The target is a DUF86 domain-containing protein, or possibly one domain of it. The site of interest is mostly helical and offers both charged and nonpolar side chains. The binder is a 115-residue nanobody, numbered sequentially along its chain rather than by an antibody scheme.

Target sequence: MSFADLDYVRHILDETRYLQTASAGLEQTKFIRDETLRRAFVRSIGIIGEAARHVSEQFQNKYPAIEWRSMAGMRNRLIHNYLGVDYDIVWDVVTNKVPALRNELERVLQQESRTQRDG

Starting nanobody: EVQLVESGGGLVQTGDSLRLSCAASGSTVSGNTLAWFRQAPGKQRELVARVTSDGIAEYADFAKVRFTISRDTAKQTVYLQMSSLRPEDTAVYYCAVYAFASRYWGQGTQVTVSS

Predicted starting complex, target first:
Amino acid sequence: MSFADLDYVRHILDETRYLQTASAGLEQTKFIRDETLRRAFVRSIGIIGEAARHVSEQFQNKYPAIEWRSMAGMRNRLIHNYLGVDYDIVWDVVTNKVPALRNELERVLQQESRTQRDG
Amino acid sequence: EVQLVESGGGLVQTGDSLRLSCAASGSTVSGNTLAWFRQAPGKQRELVARVTSDGIAEYADFAKVRFTISRDTAKQTVYLQMSSLRPEDTAVYYCAVYAFASRYWGQGTQVTVSS
């Protein structure tokens, strides 16, 4: 198991923690109006997508319940909207996808730490 | 990839009820927000209602009283029960699934409400 794969997983997990914290108790109408927070969430989702793109196929096959390919495409899907970013889909990712993703990735890290690997 | 097929549209009279159905295939949508949108001629597509994977429904103001969204996870299907239909509800109704930073659309079903 590559240390590089775990580093990418930790990057994704860091972003999911930020997104959950920053969205806690937030209403969608306030999110839409907060220009700084909107841009921060888009950047954070982009980081998740880039990190997921770099996770090896072997590691992805070990954890097939995680939607690696769907995550890997997020950055491109957001920037291909010629009318600007669709913040409704950003909000859905943050509030309805990220919590489950965070839980799954925490389990992945717990499982990998039990095998004690020297890199 | 997911495919969405809407059904249940048609021509009805003011005051009638209709139930729209949307079946998802090609992949599971149990973890996804599902939605109905509508588009009247010459207007932008607008949200009617959506329901999260844990069953929380949200409605546009015009839909709060007269429409009910629900989902059947086992059948991978989302429904829109429409009551007390009015001519202004005339539109193509589209099913949608929210994915990672995208929405996928069905082909739509026409609802026409005559006065």
């Amino acid at each position: 198991m590559s240390f590089a794969d775990l580093d990418y997983v930790r990057h994704i997990l860091d972003e999911t923690r930020y997104l959950q914290t920053a969205s806690a108790g937030l209403e969608q109408t306030k999110f839409i109006r907060d220009e700084t927070l909107r841009r921060a969430f888009v950047r954070s989702i982009g980081i998740i997508g880039e990190a997921a793109r770099h996770v090896s196929e072997q590691f992805q096959n070990k954890y097939p319940a995680i939607e690696w390919r769907s995550m890997a495409g997020m950055r491109n899907r957001l920037i291909h909207n010629y009318l600007g970013v669709d913040y409704d889909i950003v909000w859905d990712v943050v509030t309805n996808k990220v919590p489950a993703l965070r839980n799954e990735l925490e389990r992945v890290l717990q499982q990998e730490s039990r095998t004690q690997r020297d890199g | 990839e997911v495919q969405l097929v809407e059904s249940g549209g048609g021509l009805v009279q003011t005051g009638d009820s209709l139930r729209l159905s949307c079946a998802a295939s090609g992949s599971t949508v149990s973890g996804n927000t599902l939605a109905w949108f509508r588009q009247a001629p010459g207007k932008q597509r607008e949200l009617v209602a959506r329901v999260t994977s844990d069953g929380i429904a949200e409605y546009a103001d015009f839909a709060k009283v007269r429409f009910t969204i629900s989902r059947d996870t086992a059948k991978q299907t989302v429904y829109l029960q429409m009551s007390s239909l009015r001519p202004e509800d005339t539109a193509v109704y589209y099913c949608a699934v929210y994915a990672f930073a995208s929405r996928y659309w069905g082909q739509g079903t026409q609802v026409t409400v005559s006065s």

On the target, the site includes Gln28, a helical stretch from Ser70 to Leu78, another from Asp88 to Leu101, and the loop residues Glu67 and Asp86. All structures here, and every gain or loss in binding, are computed predictions that no experiment has checked. Each trial alters the working design, meaning the best one so far, and is compared with it.

Trial 1 makes the change R103M in the binder's CDR3, where Arg103 forms salt bridges with the target's Asp86 and Asp88 and rests against Ile89. The variant scores far below the working design, and no reliable pose emerges. Methionine is long and flexible like arginine but uncharged, so the two aspartates probably need a positive partner here.

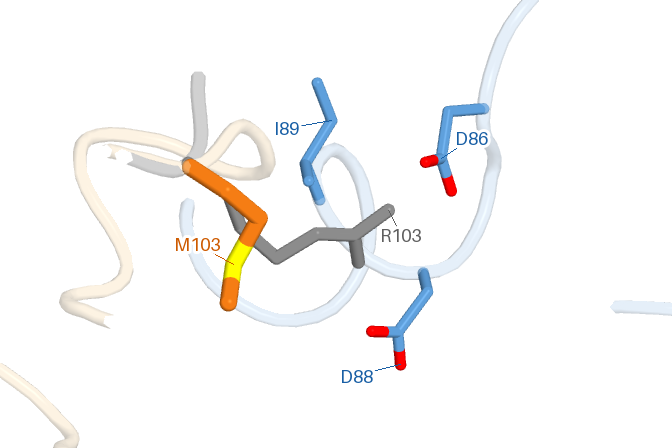
R103M overlaid on the earlier pose near Asp86, Asp88 and Ile89, with the old side chain gray, the new one orange and target residues blue. Only one of the repeated predictions is pictured each time, with dashes for its possible hydrogen bonds; only those that persist from model to model count as bonds in the text.

Trial 2 combines T33N, S102K and R103M. In CDR1, Thr33 hydrogen-bonds to the target's Asp92 and Asn96. Ser102 only grazes Arg77 and Ile89, and Arg103 holds its two aspartates. The predicted effect is strongly negative, with no dependable placement of the binder. Since R103M does this alone, we learn little about its companions, except that they do not rescue it.

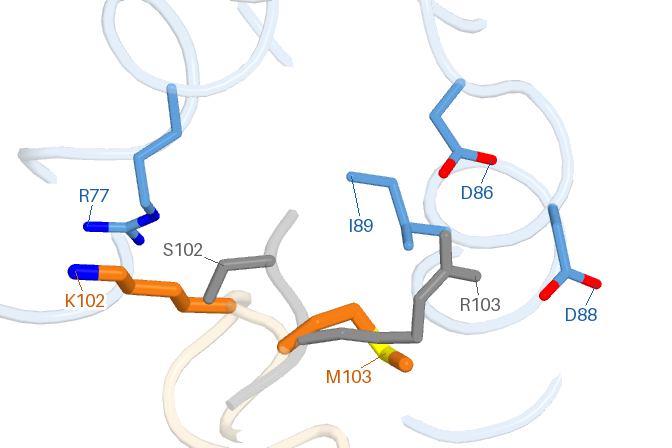
R103M and S102K overlaid on the earlier pose, with the target's Arg77, Asp86, Asp88 and Ile89.

Trial 3 alters three CDR3 residues through Y98P, A99S and A101T. Tyr98 hydrogen-bonds to the target's Asp88 and lies against Asp88 and Asp92. Ala99 brushes Asp92, Val93 and Lys97, while Ala101 sits on Met74 and Leu78. The set is predicted to diminish binding greatly, and the complex is left uncertain. Proline removes the ring and hydroxyl and constrains the backbone, but any of the three could contribute.

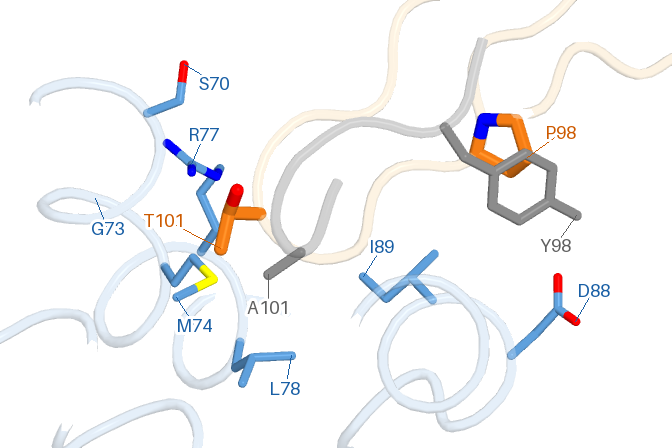
A101T and Y98P overlaid on the earlier pose, near the target's Met74, Leu78, Asp88 and Ile89.

Trial 4 tests Y98N alone, replacing the tyrosine that meets the target's Asp88 and Asp92. This variant is predicted to bind much more weakly and has no trustworthy pose. Asparagine can donate a hydrogen bond, but it likely lacks the reach and broad surface of the ring.

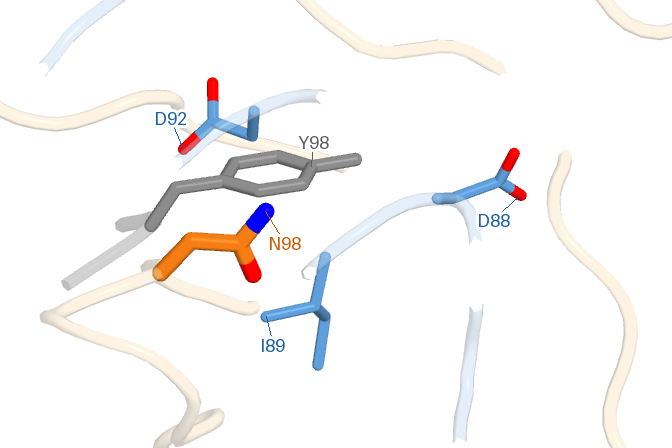
Y98N beside the target's Asp88, Ile89 and Asp92.

Trial 5 turns to CDR2 with R50S. The binder's Arg50 hydrogen-bonds to the target's Gln28 and forms a salt bridge with Asp88. The result scores far below the working design, and the binder cannot be placed with confidence. Serine is short and neutral, so presumably it can neither span the gap nor offset the acidic surface.

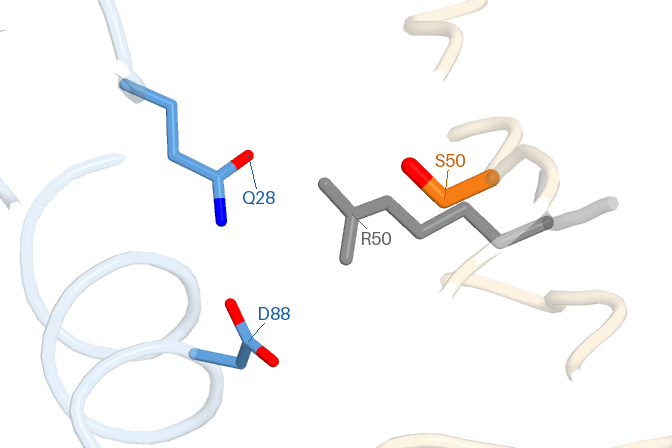
R50S with the target's Gln28 and Asp88.

Trial 6 brings together G31Y, Y98L and R103Y. Gly31 in CDR1 lightly touches the target's Asn96 and Lys97, while Tyr98 and Arg103 both engage Asp88, among other partners. The predicted effect is negative and large, again without a reliable pose. Two polar partners of Asp88 go at once, a plausible cause, though the three changes cannot be separated.

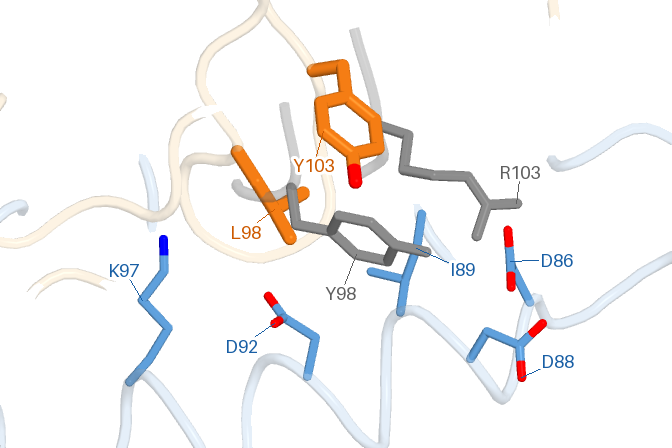
Y98L and R103Y among the target's Asp86, Asp88, Ile89, Asp92 and Lys97.

Trial 7 is Y98R, which puts a positive charge where the tyrosine contacts the target's Asp88 and Asp92. It is predicted to diminish binding sharply. Arg98 does form a salt bridge with Asp92 and leans on Ile89, but the pose shifts. The binder's Asn32 gains hydrogen bonds to Glu67 and Lys97, while Thr33 loses both of its own and Arg50 lets go of Gln28. A sensible charge pair apparently cannot replace the way tyrosine seats the binder.

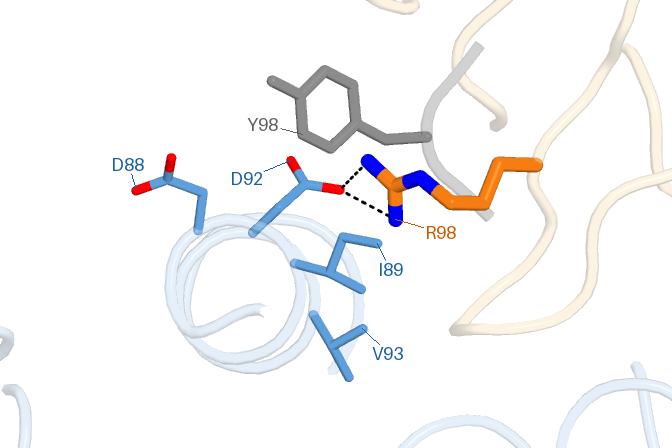
Y98R with the target's Asp88, Ile89, Asp92 and Val93.

Trial 8 makes N32E in CDR1, where Asn32 has only slight contact with the target's Lys97. The variant is predicted to bind far more weakly, and no convincing pose is found. An acid beside a lysine looks reasonable, and the original contacts do not explain the loss.

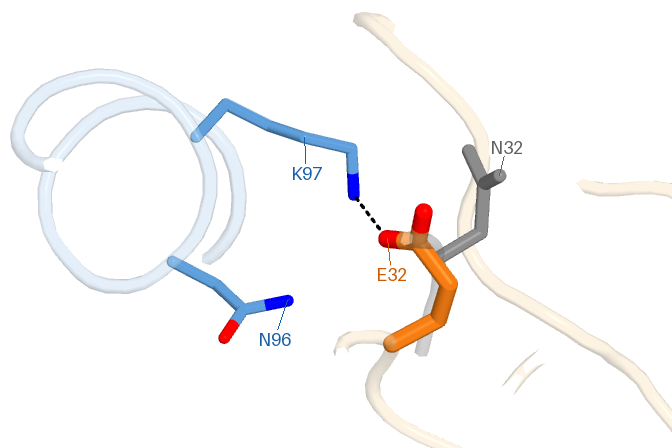
N32E near the target's Asn96 and Lys97.

Trial 9 tries G31L, at the glycine that skims the target's Asn96 and Lys97. It scores about level with the working design and is not adopted. Leu31 finds no lasting contact. Elsewhere, the backbone of Ala101 gains a hydrogen bond to the target's Arg77, and Thr33 loses its bond to Asp92. The position seems to tolerate bulk without using it.

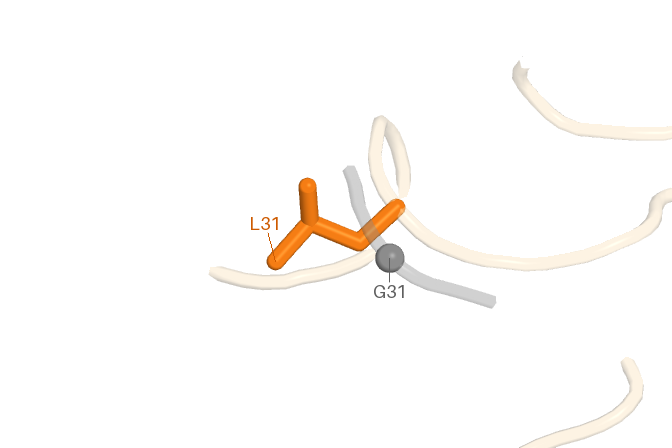
G31L, with no target residue close enough to be drawn.

Trial 10 combines F100Y, A101Q and S102G in CDR3. Phe100 nestles among the target's Glu67, Ser70, Met71, Met74 and Lys97, and its backbone hydrogen-bonds to Arg77. Ala101 contacts Met74 and Leu78, and Ser102 is at the margin of Arg77 and Ile89. The predicted effect is heavily negative, and the pose is undetermined. Polar groups may sit poorly against the methionines and leucine, and glycine may loosen the loop, but no single change can be blamed.

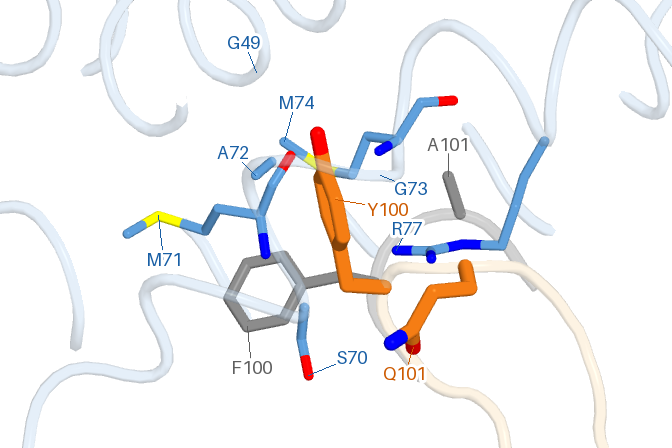
F100Y and A101Q overlaid on the earlier pose, near the target's Ser70, Met71, Met74 and Arg77.

Trial 11 makes N32D, T52R and S102D, one in each CDR. All three old residues have only glancing contacts: Asn32 with the target's Lys97, Thr52 with Asn96, and Ser102 with Arg77 and Ile89. Together the changes are predicted to boost binding, and all three enter the working design.

Asp32 now forms a salt bridge with Lys97, Arg52 lies against Asn96, and Asp102 against Arg77. The binder's backbone also gains hydrogen bonds, from Gly31 to Asn96 and Lys97 and from Ser53 to Asn96. Placing acids near the target's basic residues probably helps, though the credit belongs to the group. The contrast with N32E suggests that length matters along with charge at position 32.

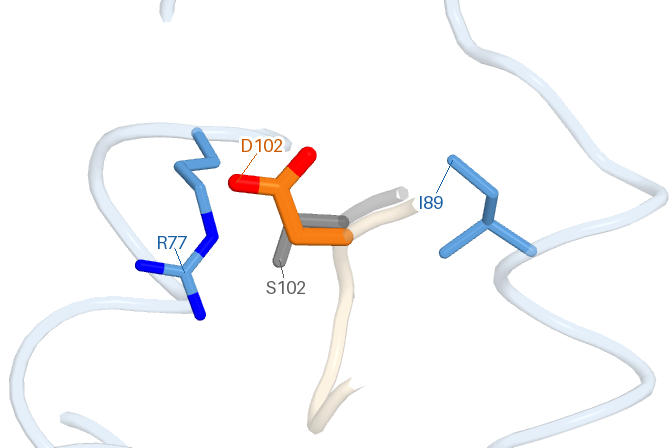
S102D beside the target's Arg77 and Ile89.

Trial 12 is F100W, enlarging the ring that sits among the target's Glu67, Ser70, Met71, Met74 and Lys97. The variant scores above the working design and replaces it. Trp100 keeps that packing, reaches Val93 and hydrogen-bonds to Glu67. Backbone hydrogen bonding to Arg77 is lost, but Ala101 settles against Arg77 and Leu78, and Asp102 now makes a salt bridge with Arg77. The indole likely fills the hollow better, while its NH suits the nearby acid.

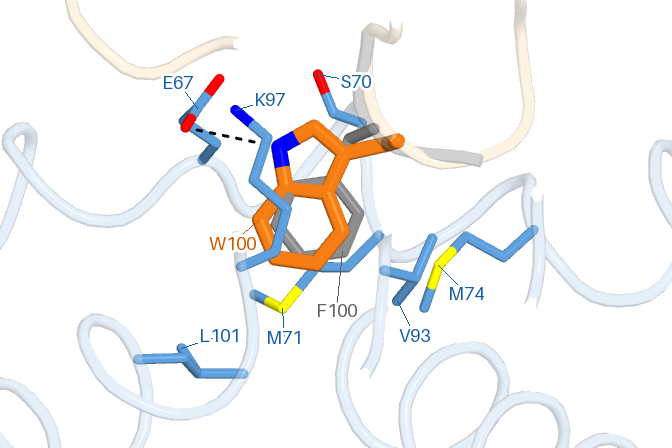
F100W among the target's Glu67, Ser70, Met71, Met74, Val93, Lys97 and Leu101.

Trial 13 combines Y98E, A101M and D102E. Tyr98 still meets the target's Asp88 and Asp92, Ala101 rests on Met74, Arg77 and Leu78, and Asp102 pairs with Arg77. The variant is predicted to bind much more weakly.

Met101 reaches a broad nonpolar patch that includes Ile45, Ile89, Val90 and Val93, and Glu102 keeps the salt bridge. However, Glu98 touches only Ile89, Arg103 loses Asp88, Arg50 loses Gln28, and Ser53 loses its backbone bond to Asn96. The binder's Asp32 also ends up near the like-charged Glu67. An acid at position 98, beside two target aspartates, is a likely culprit, though it is not tested alone.

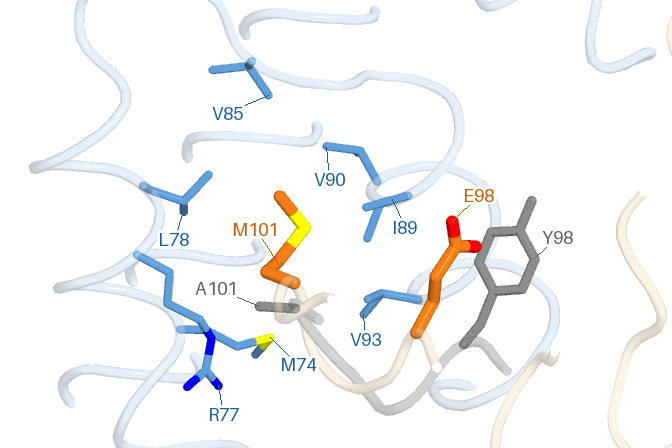
A101M and Y98E with target residues including Met74, Leu78, Ile89, Val90 and Val93.

Trial 14 makes T33S, taking a methyl group from the residue that hydrogen-bonds to the target's Asp92 and Asn96. The predicted effect is positive, and the change is carried forward. Ser33 keeps both bonds, and the binder's Glu58 gains one to the target's Trp91. The smaller side chain may let the surfaces settle together, although the contacts do not show how.

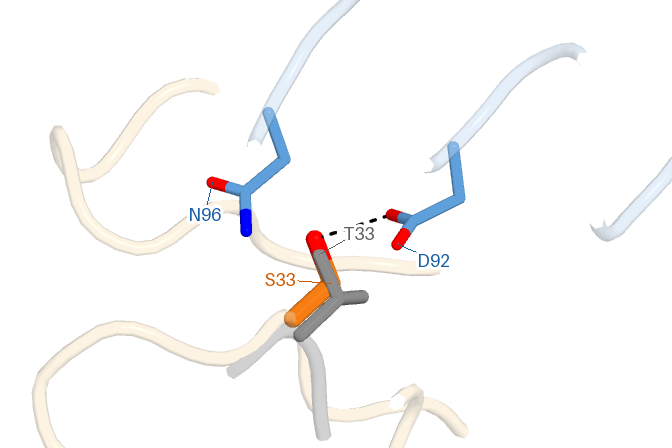
T33S with the target's Asp92 and Asn96.

Trial 15 follows with S33G, removing the side chain that bonds to the target's Asp92 and Asn96. It scores far below the working design. Gly33 makes no stable contact, and the backbone of Gly31 loses its bond to Lys97. The hydroxyl shared by serine and threonine appears to anchor CDR1, and glycine's flexibility may add to the cost.

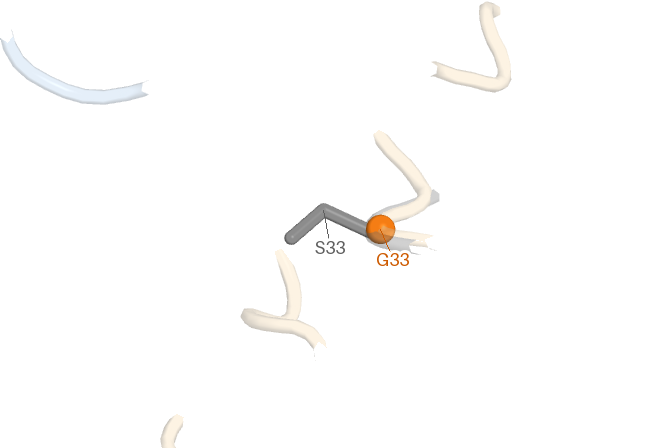
S33G, with the old binder overlaid on the new pose and no target residue near enough to be drawn.

Trial 16 makes D32E, S33A and A101L. Asp32 pairs with the target's Lys97, Ser33 bonds to Asp92 and Asn96, and Ala101 lies on Met74, Arg77 and Leu78. The combination is predicted to diminish binding greatly.

The pose shifts. Glu32 keeps the salt bridge but comes close to the target's Glu67, and Ala33 hardly reaches Asp92. Leu101 extends to Ile89 and Val90, and Ser53 picks up bonds to Asp92, but Gly31 loses both backbone bonds and Arg50 loses Gln28. Repulsion, the missing hydroxyl and added bulk could each contribute.

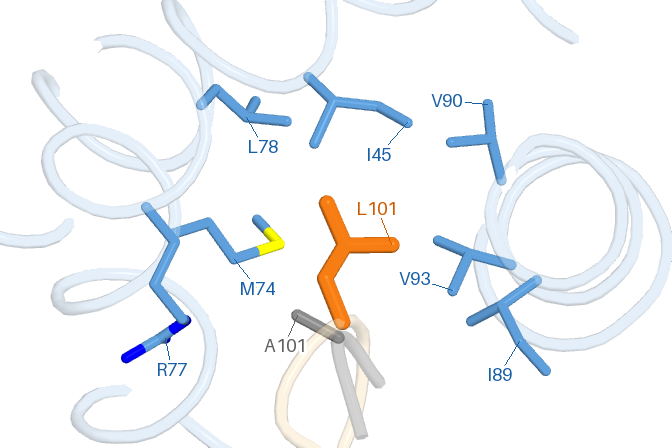
A101L with target residues including Met74, Arg77, Leu78, Ile89 and Val90.

The best design overall is the one from trial 14, carrying N32D, T33S, T52R, F100W and S102D. It scores far above the starting nanobody, and its interface is predicted with confidence.

Final nanobody: EVQLVESGGGLVQTGDSLRLSCAASGSTVSGDSLAWFRQAPGKQRELVARVRSDGIAEYADFAKVRFTISRDTAKQTVYLQMSSLRPEDTAVYYCAVYAWADRYWGQGTQVTVSS

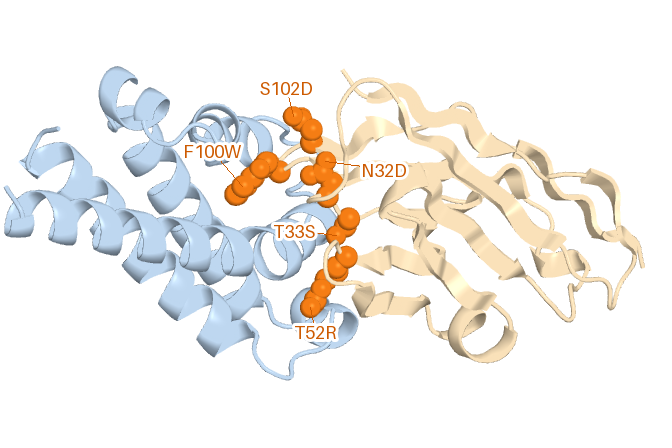
The whole final complex, with the target pale blue, the binder pale orange and side chains that differ from the start as orange spheres.

For this target, the predictions favor arginines at binder positions 50 and 103, facing the acidic patch of Asp86, Asp88 and Asp92, with tyrosine at 98 against the same patch. They favor tryptophan at 100, packed by the target's Met71, Met74 and Val93 and bonded to Glu67. Position 33 wants a small hydroxyl side chain, preferably serine, for Asp92 and Asn96. Aspartates at 32 and 102, facing Lys97 and Arg77, and arginine at 52, against Thr95 and Asn96, are supported as a set.

The predictions argue against neutralizing Arg50 or Arg103, replacing Tyr98, removing the hydroxyl at 33, or using glutamate at 32. Alanine is the safest choice at 101, although larger residues were tried there only alongside other changes. Extra nonpolar contact or a new salt bridge is not expected to pay when the established polar contacts are lost along the way.